# Designing a nanobody against a charged, greasy helical face of an Hpt domain

The target is an Hpt domain-containing protein from Eubacteriales. Hpt domains are small helical proteins that relay phosphoryl groups through a histidine.

The site poses a mixed chemical problem. Phenylalanines F21, F30, F34 and F69 offer greasy surface, but the positive residues K29, R33, K57 and R67 lie among them, with E37 and E42 adding negative charge. A binder must cover the aromatic rings without leaving the charges badly matched.

Target sequence: MSLYKFYRAIDGDFEAACRRFYNENMLQKFLIRFLDEPCCAELNDALGRHDRDAAIKAVHTLTGQARSFGFIRLEKKSAALLQALRGNRDEEITELRYEVTAEYIGIVQAIRSLASELGIFM

The binder is a nanobody, which reaches the target mostly through its loops CDR2 and CDR3. Its residues are numbered sequentially along the chain, not by an antibody scheme.

Starting nanobody: QVQLVESGGGLVQAGGSLTLSCVASGRTVSKLTMGWFRQAPGKEREFVAAIIRIDGITNYADSVKGRFTISRDDAKNTVYLQMNSLKPEETAVYYCAAVESFTFSDYPEDFYYWGQGTQVTVSS

Here is the predicted structure of the unmutated complex.
């Protein structure tokens, strides 16, 4: 799957991401590296421990990464979760946690499909 | 816990040069995306330069390209901002900032750790 197809699959901003990472080769390299970033796992671990400060740190980092990559839906959902955490709004946190995690999993699966098409073992 | 301590600020004449340092503790600087931001009185904090974790790719605000250089010394766990051909409008508090993941962002809100700042004053 080409980068264009990847971004269409996740409803992302391919043109903005390509500009931020200078070219397609750099963007592809960092998309693969995104699979190794711990912030979503750290978010879910922090929420399970009821550690709101750690959750805020993790979702703040995830939001910045989503912005850089042009992951429009992930950025929107994670920014909303960040606001809900800062406002201590428990019902919103529960719903948005699910939405963030689902979007993240969809992006990870799409990146793995891209890597497989490129012959990159993961 | 990551802690950042800036140094090297001071008074310099227009056209002069100054080197800022940011010493990190709690994490290796190669594992951090490190950036410099500045804030003049009454203005919002603005991006100056960043060095991306691991790969060391650099990014600069358009207003400083060609005059400022960000660099990293892993042995001293320090990031530097070399500032040349300084202008009076670059008078500001300069802040070192960091985040534990890579980012190609120039927004202050995408950086998690912050130093206390160091004053740079450029006289005409």
């Amino acid at each position: 799957m080409s980068l264009y197809k990847f971004y269409r699959a996740i409803d992302g901003d391919f043109e903005a991401a390509c500009r931020r990472f200078y070219n397609e080769n750099m963007l592809q390299k960092f998309l693969i590296r995104f699979l190794d970033e711990p912030c979503c796992a750290e978010l879910n671990d922090a929420l399970g421990r009821h550690d709101r400060d750690a959750a805020i740190k993790a979702v703040h980092t995830l939001t910045g990464q989503a912005r850089s990559f042009g992951f429009i839906r992930l950025e929107k959902k994670s920014a909303a979760l960040l606001q809900a955490l800062r406002g201590n709004r428990d019902e919103e946190i529960t719903e948005l946690r699910y939405e963030v995690t689902a979007e993240y999993i969809g992006i990870v699966q799409a990146i793995r499909s891209l890597a497989s098409e490129l012959g990159i073992f993961m | 816990q990551v802690q950042l301590v800036e140094s090297g600020g001071g008074l310099v004449q227009a056209g002069g040069s100054l080197t800022l340092s940011c010493v990190a503790s709690g994490r290796t600087v190669s594992k951090l995306t490190m950036g410099w931001f500045r804030q003049a009185p009454g203005k919002e904090r603005e991006f100056v330069a960043a060095i991306i974790r691991i790969d060391g790719i650099t990014n600069y605000a358009d207003s400083v390209k060609g005059r400022f250089t960000i660099s990293r010394d892993d042995a001293k766990n320090t990031v530097y901002l070399q500032m040349n051909s300084l202008k009076p409008e670059e008078t500001a508090v300069y802040y070192c900032a960091a985040v534990e993941s890579f980012t190609f962002s120039d927004y202050p809100e995408d950086f998690y750790y912050w130093g206390q700042g160091t004053q740079v004053t450029v006289s005409s």

Every structure and every effect on binding described here was computed, not measured, and whether any of these designs really binds is unknown. Each step altered the parent, the best design so far, and a new parent was adopted only when the altered design was expected to bind better.

## CDR2 and CDR3 around F30 and K57

Step 1 combined two changes, I54→N in CDR2 and F104→I in CDR3. Together they were expected to make little difference, so the parent stayed as it was. In the parent, I54 only grazed the target's R33, while F104 lay against R20, F21, Y22 and F30, and its backbone hydrogen-bonded to S68. N54 made no steady contact. I104 kept R20, F21 and the backbone bond but lost Y22 and F30, and the neighbouring T103 lost its own hydrogen bond to S68. Those losses would suggest a penalty, so the contacts do not explain the near tie.

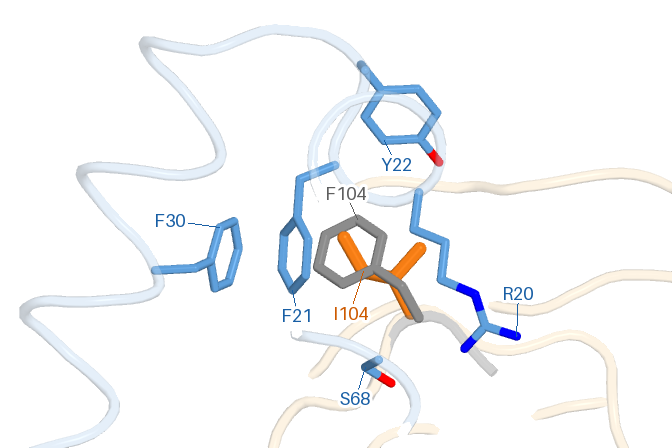
Close-up of F104→I, with the old side chain in gray, the new one in orange and the target's R20, F21, Y22, F30 and S68 in blue. Each close-up shows one of several predicted models, with close polar atoms joined by dashes; the text goes by what most predictions agree on, which may be fewer bonds.

Step 2 made a single change in CDR3, E100→R. It was expected to hurt, and E100 was kept. The glutamate had rested on the target's K57 and formed a salt bridge with it. The arginine could not be placed reliably in the model, so its new contacts are unknown. The likely reason is charge: arginine puts a positive group where a negative one had been paired with a lysine.

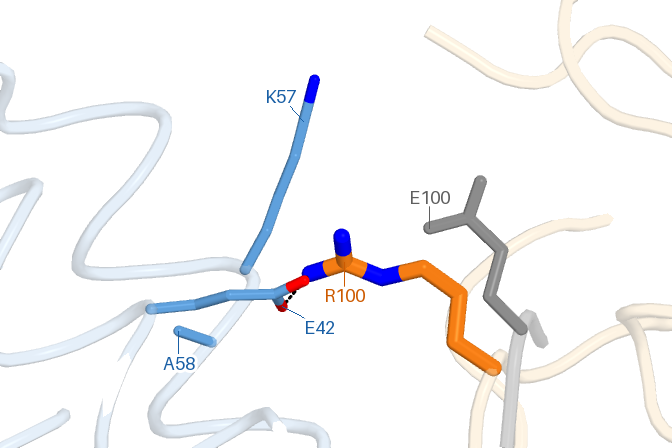
Close-up of E100→R with the target's E42, K57 and A58.

Step 3 paired D55→W in CDR2 with Y107→G in CDR3. The pair was expected to help, and the design carrying W55 and G107 became the parent. D55 had formed salt bridges with the target's K29 and R33 and touched F30; W55 gave up the salt bridges and lay against K29 and F30. Y107 had covered R67, whereas G107 touched nothing steadily. Nearby, I54 gained contact with F30 and F102 with Q65, while I57 lost M26, S101 lost its hydrogen bond to Q65 and D110 lost G64. Tryptophan's broad aromatic surface probably suited F30, but the two changes came together and the credit cannot be divided.

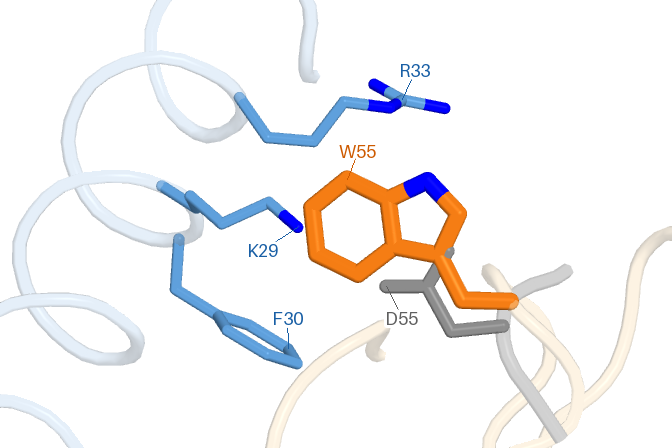
Close-up of D55→W with the target's K29, F30 and R33.

Step 4 changed one CDR2 residue, I52→L. This too was expected to help, and L52 joined the parent. I52 had made no steady contact with the target, while L52 settled against F30. The two side chains contain the same atoms branched differently, so the gain probably came from shape, which let leucine reach the ring. Nothing else was altered, so the effect belongs to this position.

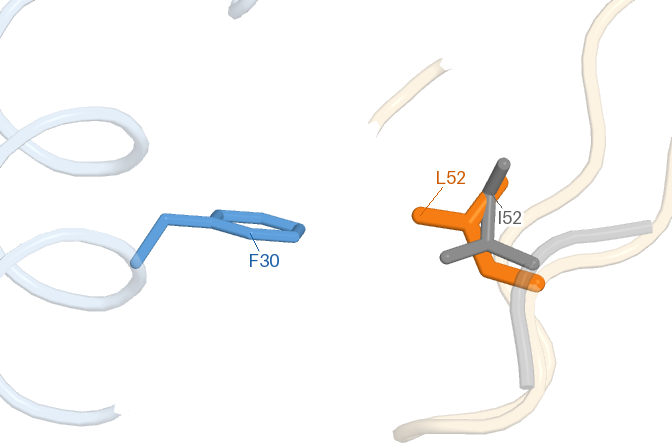
Close-up of I52→L with the target's F30.

## F104 and its neighbours in CDR3

Step 5 joined R27→D in CDR1 to F104→H in CDR3. Little difference was expected, and the parent was retained. R27 had sat near the target's K57, two positive charges close together; D27 made no steady contact. F104 now covered F21, Y22, M26 and F30. H104 touched R20, F21 and Y22 and kept the backbone hydrogen bond to S68, but lost M26 and F30, while I54 lost R33. Relief of the like charges near K57 may have offset the thinner packing, though the pair does not allow a test.

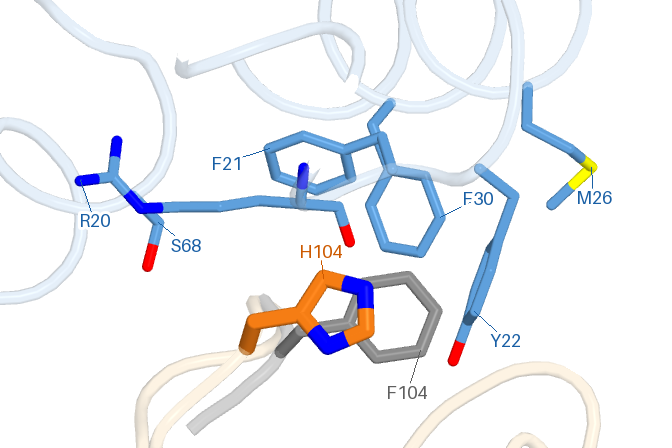
Close-up of F104→H with the target's R20, F21, Y22, M26, F30 and S68.

Step 6 made two CDR3 changes, V99→I and F104→A. The combination was expected to hurt, and neither was carried forward. V99 had made only slight contact with the target's T61, and I99 pressed against it more fully. A104 kept the backbone hydrogen bond to S68 but lost all the side-chain packing on F21, Y22, M26 and F30, and T103 lost its hydrogen bond to S68. Alanine is probably too small to replace the phenylalanine's greasy surface, whereas isoleucine and histidine had each kept part of it. Even so, V99→I was present too, so the blame is not proven.

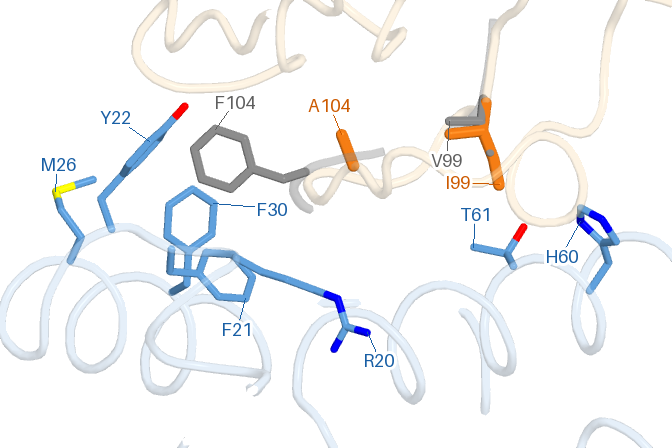
Close-up of F104→A and V99→I with the target's R20, F21, Y22, M26, F30, H60 and T61.

Step 7 altered S101→D and E109→D, both in CDR3. They were expected to hurt badly, and the parent kept S101 and E109. S101 had lain against the target's Q65, and E109 had used its backbone to hydrogen-bond to H60. Neither aspartate had a dependable position in the model. One possible cause is that D101 puts a charge where a small neutral residue had fitted, but the two changes were not tested apart.

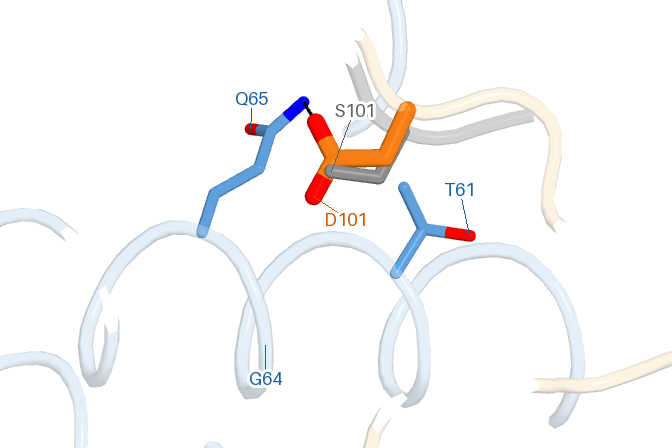
Close-up of S101→D with the target's T61, G64 and Q65.

## The CDR2 residue facing F30

Step 8 put L52→Y in CDR2 together with F104→L in CDR3. A large loss was expected, and both changes were dropped. L52 had rested on the target's F30, while F104 had covered F21, Y22, M26 and F30. The model gave no trustworthy placement for either replacement. Tyrosine is much larger than leucine and may not have fitted where L52 did, but F104→L could equally have contributed.

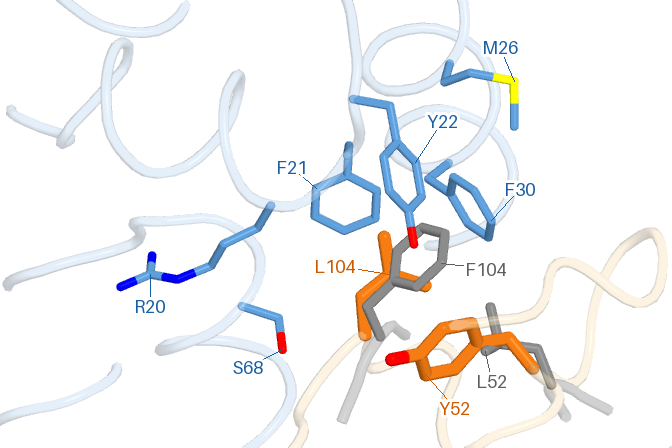
Close-up of F104→L and L52→Y with the target's R20, F21, Y22, M26, F30 and S68.

Step 9 tried L52→T in CDR2 alongside D106→Y in CDR3. Again the design was expected to be hurt badly, so L52 and D106 remained. The parent's leucine touched F30, whereas D106 had no steady contact with the target. The positions of T52 and Y106 were both uncertain. Threonine is smaller and more polar than leucine, which probably suits a phenylalanine ring less well, though a new tyrosine at 106 may also have caused trouble.

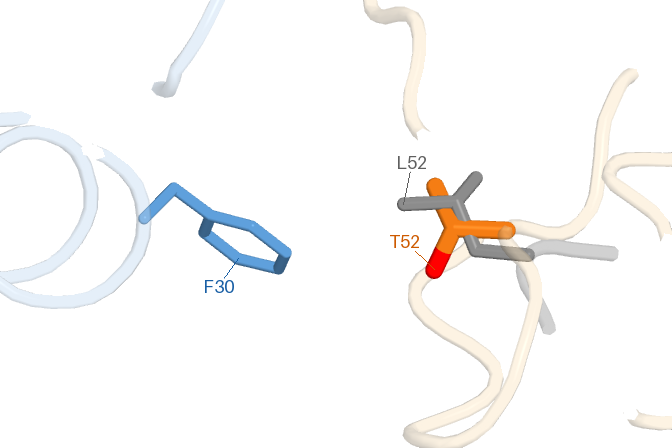
Close-up of L52→T with the target's F30.

Step 10 combined L52→I with T103→V. The result was expected to be far worse than the parent, which stood unchanged. L52 had covered F30; T103, in CDR3, had touched F21, Q65, S68 and F69 and hydrogen-bonded to S68. Neither new residue was placed with confidence. Restoring I52 alone would simply have recreated the parent of Step 4, which trailed by a more modest margin. The extra loss therefore points towards V103, whose side chain cannot hydrogen-bond, although the two changes may have interacted.

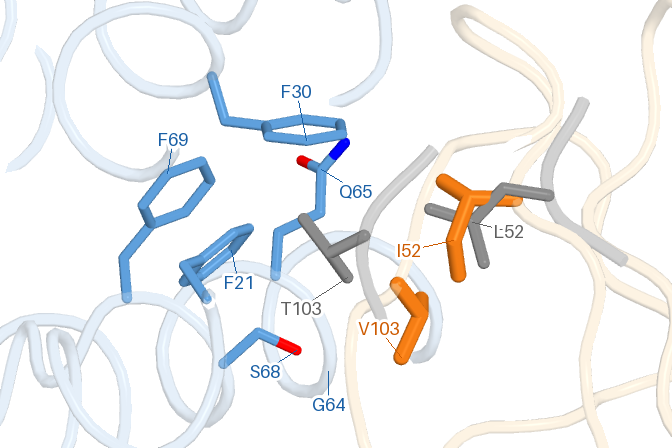
Close-up of T103→V and L52→I with the target's F21, F30, G64, Q65, S68 and F69.

## The R67 and K57 edge, and Y22

Step 11 brought G107→R and Y113→F, both in CDR3. Together they were expected to help, and R107 and F113 entered the parent. G107 had made no steady contact, but R107 lay along the target's R67 despite their like charges. Y113 had hydrogen-bonded to K57; F113 gave up that bond and packed against the same lysine. W55 also gained contact with R33, and the backbone of F102 gained a hydrogen bond to Q65. Arginine's long side chain probably supplied surface that glycine lacks, but the share due to each change is unknown.

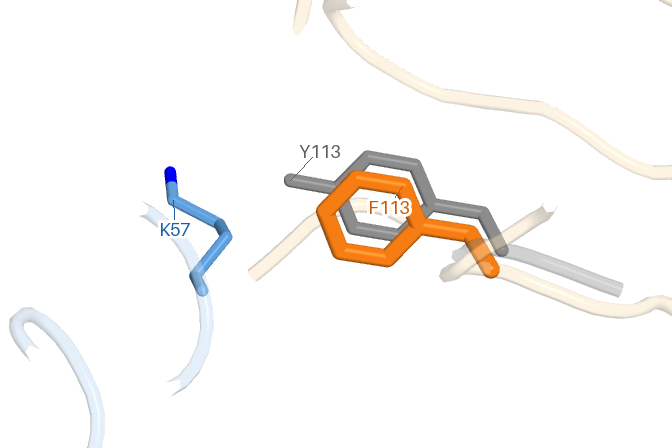
Close-up of Y113→F with the target's K57.

Step 12 changed Y112→R in CDR3, alone. It was expected to hurt badly, and the tyrosine stayed. Y112 had packed against the target's K57 and H60, whereas R112 found no settled place in the model. Repulsion between arginine and K57 is a plausible part of the cause, along with the loss of the aromatic ring.

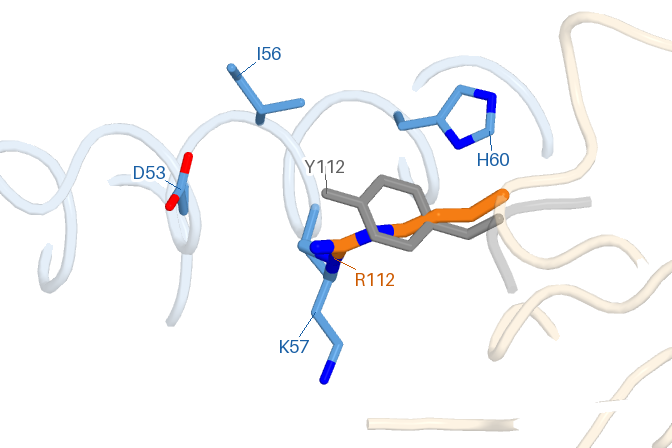
Close-up of Y112→R with the target's D53, I56, K57 and H60.

Step 13 was a single CDR2 change, N59→K. The design was expected to be hurt, though not as severely as in the step before, and N59 was retained. The asparagine had hydrogen-bonded to the target's Y22. The lysine made only slight contact with that tyrosine, and the bond was gone, which probably explains the loss.

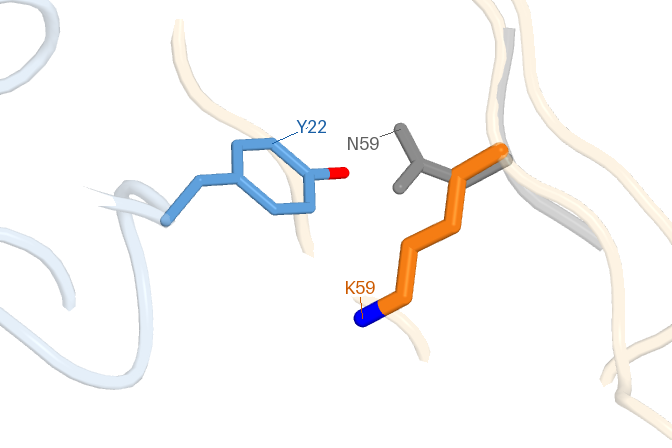
Close-up of N59→K with the target's Y22.

Step 14 returned to position 112 with Y112→D. This was expected to hurt badly, so the parent kept its tyrosine. Y112 had covered K57 and H60, and the model could not settle where D112 would go. Aspartate has the charge to attract K57, yet it fared as poorly as arginine had. That suggests the tyrosine's large aromatic surface matters more here than the sign of a charge.

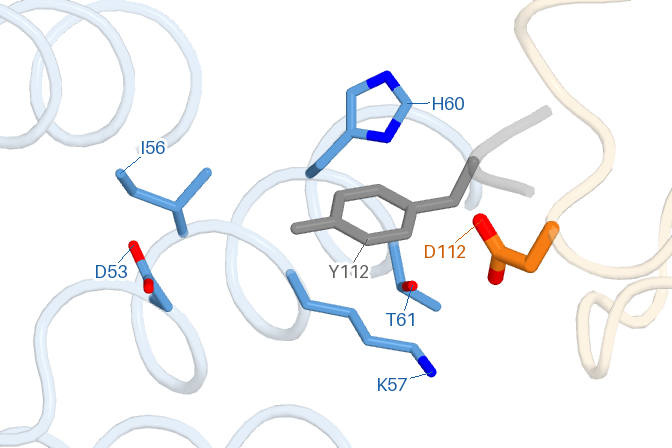
Close-up of Y112→D with the target's D53, I56, K57, H60 and T61.

## CDR2 and CDR3 changed together

Step 15 set I54→M in CDR2 beside R107→Y in CDR3. The pair was expected to hurt badly and was not adopted. M54 still touched the target's F30 and R33, as I54 had, and Y107 still lay against R67, as R107 had. Elsewhere, E100 lost its packing on K57, F102 lost its backbone hydrogen bond to Q65, and R53 no longer sat close to R33. The direct contacts were nearly unchanged, so they do not explain so large a loss.

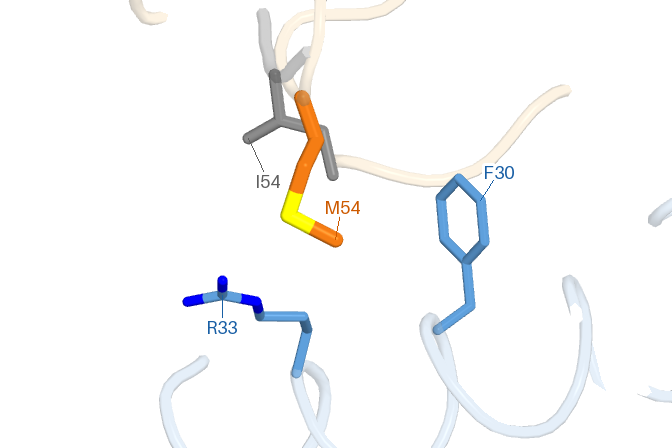
Close-up of I54→M with the target's F30 and R33.

Step 16 joined F104→V to Y112→D, both in CDR3. It was expected to hurt badly, and the parent was kept. By this stage F104 only brushed the target's S68, while Y112 still covered K57 and H60. Neither replacement could be positioned reliably. Since Y112→D had been expected to do severe damage alone, it could account for the result, leaving the effect of V104 unknown.

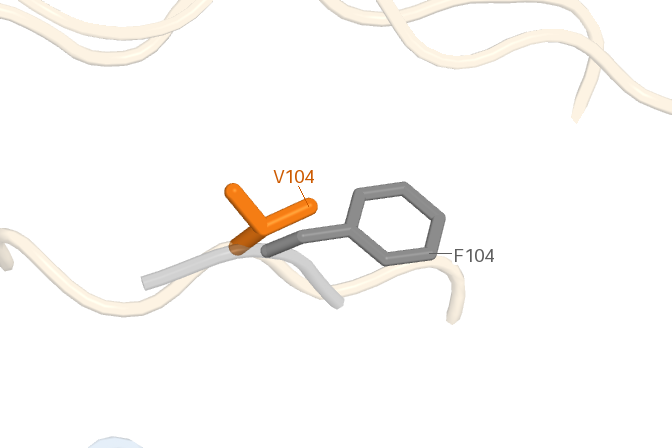
Close-up of F104→V, with the variant laid onto the earlier design's pose; no target residue is close enough to be drawn.

Step 17 changed I57→V in CDR2 and S101→A in CDR3. A large loss was expected, and neither change was kept. I57 had touched F30 and S101 had touched Q65, but the model gave no reliable contacts for V57 or A101. Both new side chains are slightly smaller, yet that alone hardly explains the size of the loss.

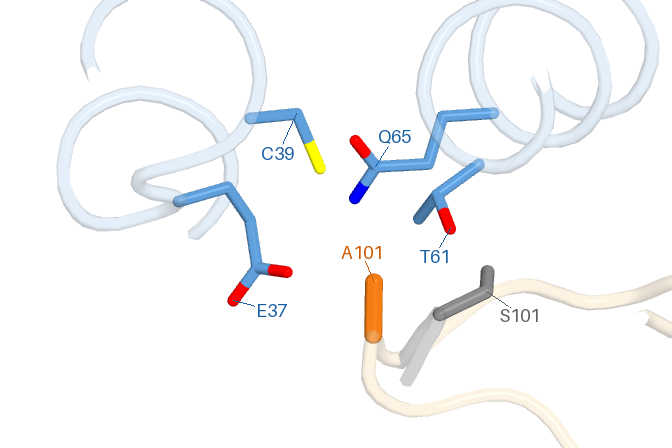
Close-up of S101→A with the target's E37, C39, T61 and Q65.

## The best design

The best design was the parent formed in Step 11. It differs from the start by I52→L, D55→W, Y107→R and Y113→F, and is expected to bind far better than the starting nanobody.

Best nanobody: QVQLVESGGGLVQAGGSLTLSCVASGRTVSKLTMGWFRQAPGKEREFVAAILRIWGITNYADSVKGRFTISRDDAKNTVYLQMNSLKPEETAVYYCAAVESFTFSDRPEDFYFWGQGTQVTVSS

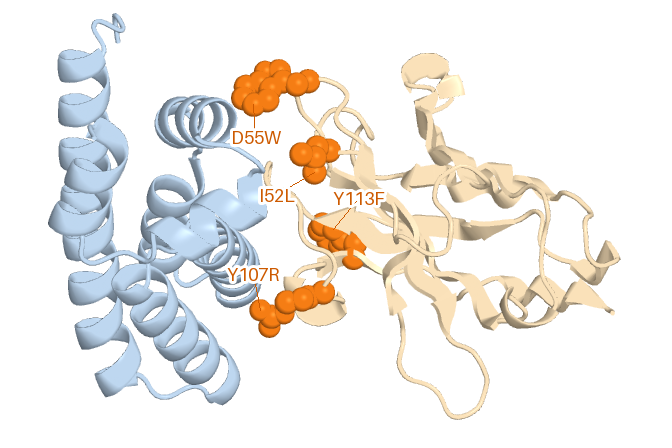
The whole final complex, with the target in pale blue, the binder in pale orange and the side chains that differ from the start as orange spheres.

## What this target wants from a binder

The predictions favor a greasy CDR2 surface over the target's F30. L52 has the clearest support, since I52→L was expected to help by itself. W55 fits the same pattern, though it arrived with another change, and I54 and I57 add to the patch. From CDR3, F102 reaches F30, F34 and F69.

Around K57, the predictions favor a negative residue at 100 and a tyrosine at 112. Arginine was expected to hurt at both, and aspartate did no better at 112. F113 also packs on K57, but its benefit was never separated from that of R107, which lies along R67.

Polar contacts complete the site: N59 with Y22, T103 with S68, and R53 in a salt bridge with E37. Lysine at 59 is best avoided, and valine at 103 looks risky. Changes at 101 appeared only in pairs expected to do badly, so keeping its serine is the cautious choice.

Position 104 remains unsettled. Its replacements always came with other changes, and outcomes ranged from little difference to a large loss. More broadly, a contact that survives a change does not guarantee that predicted binding survives with it.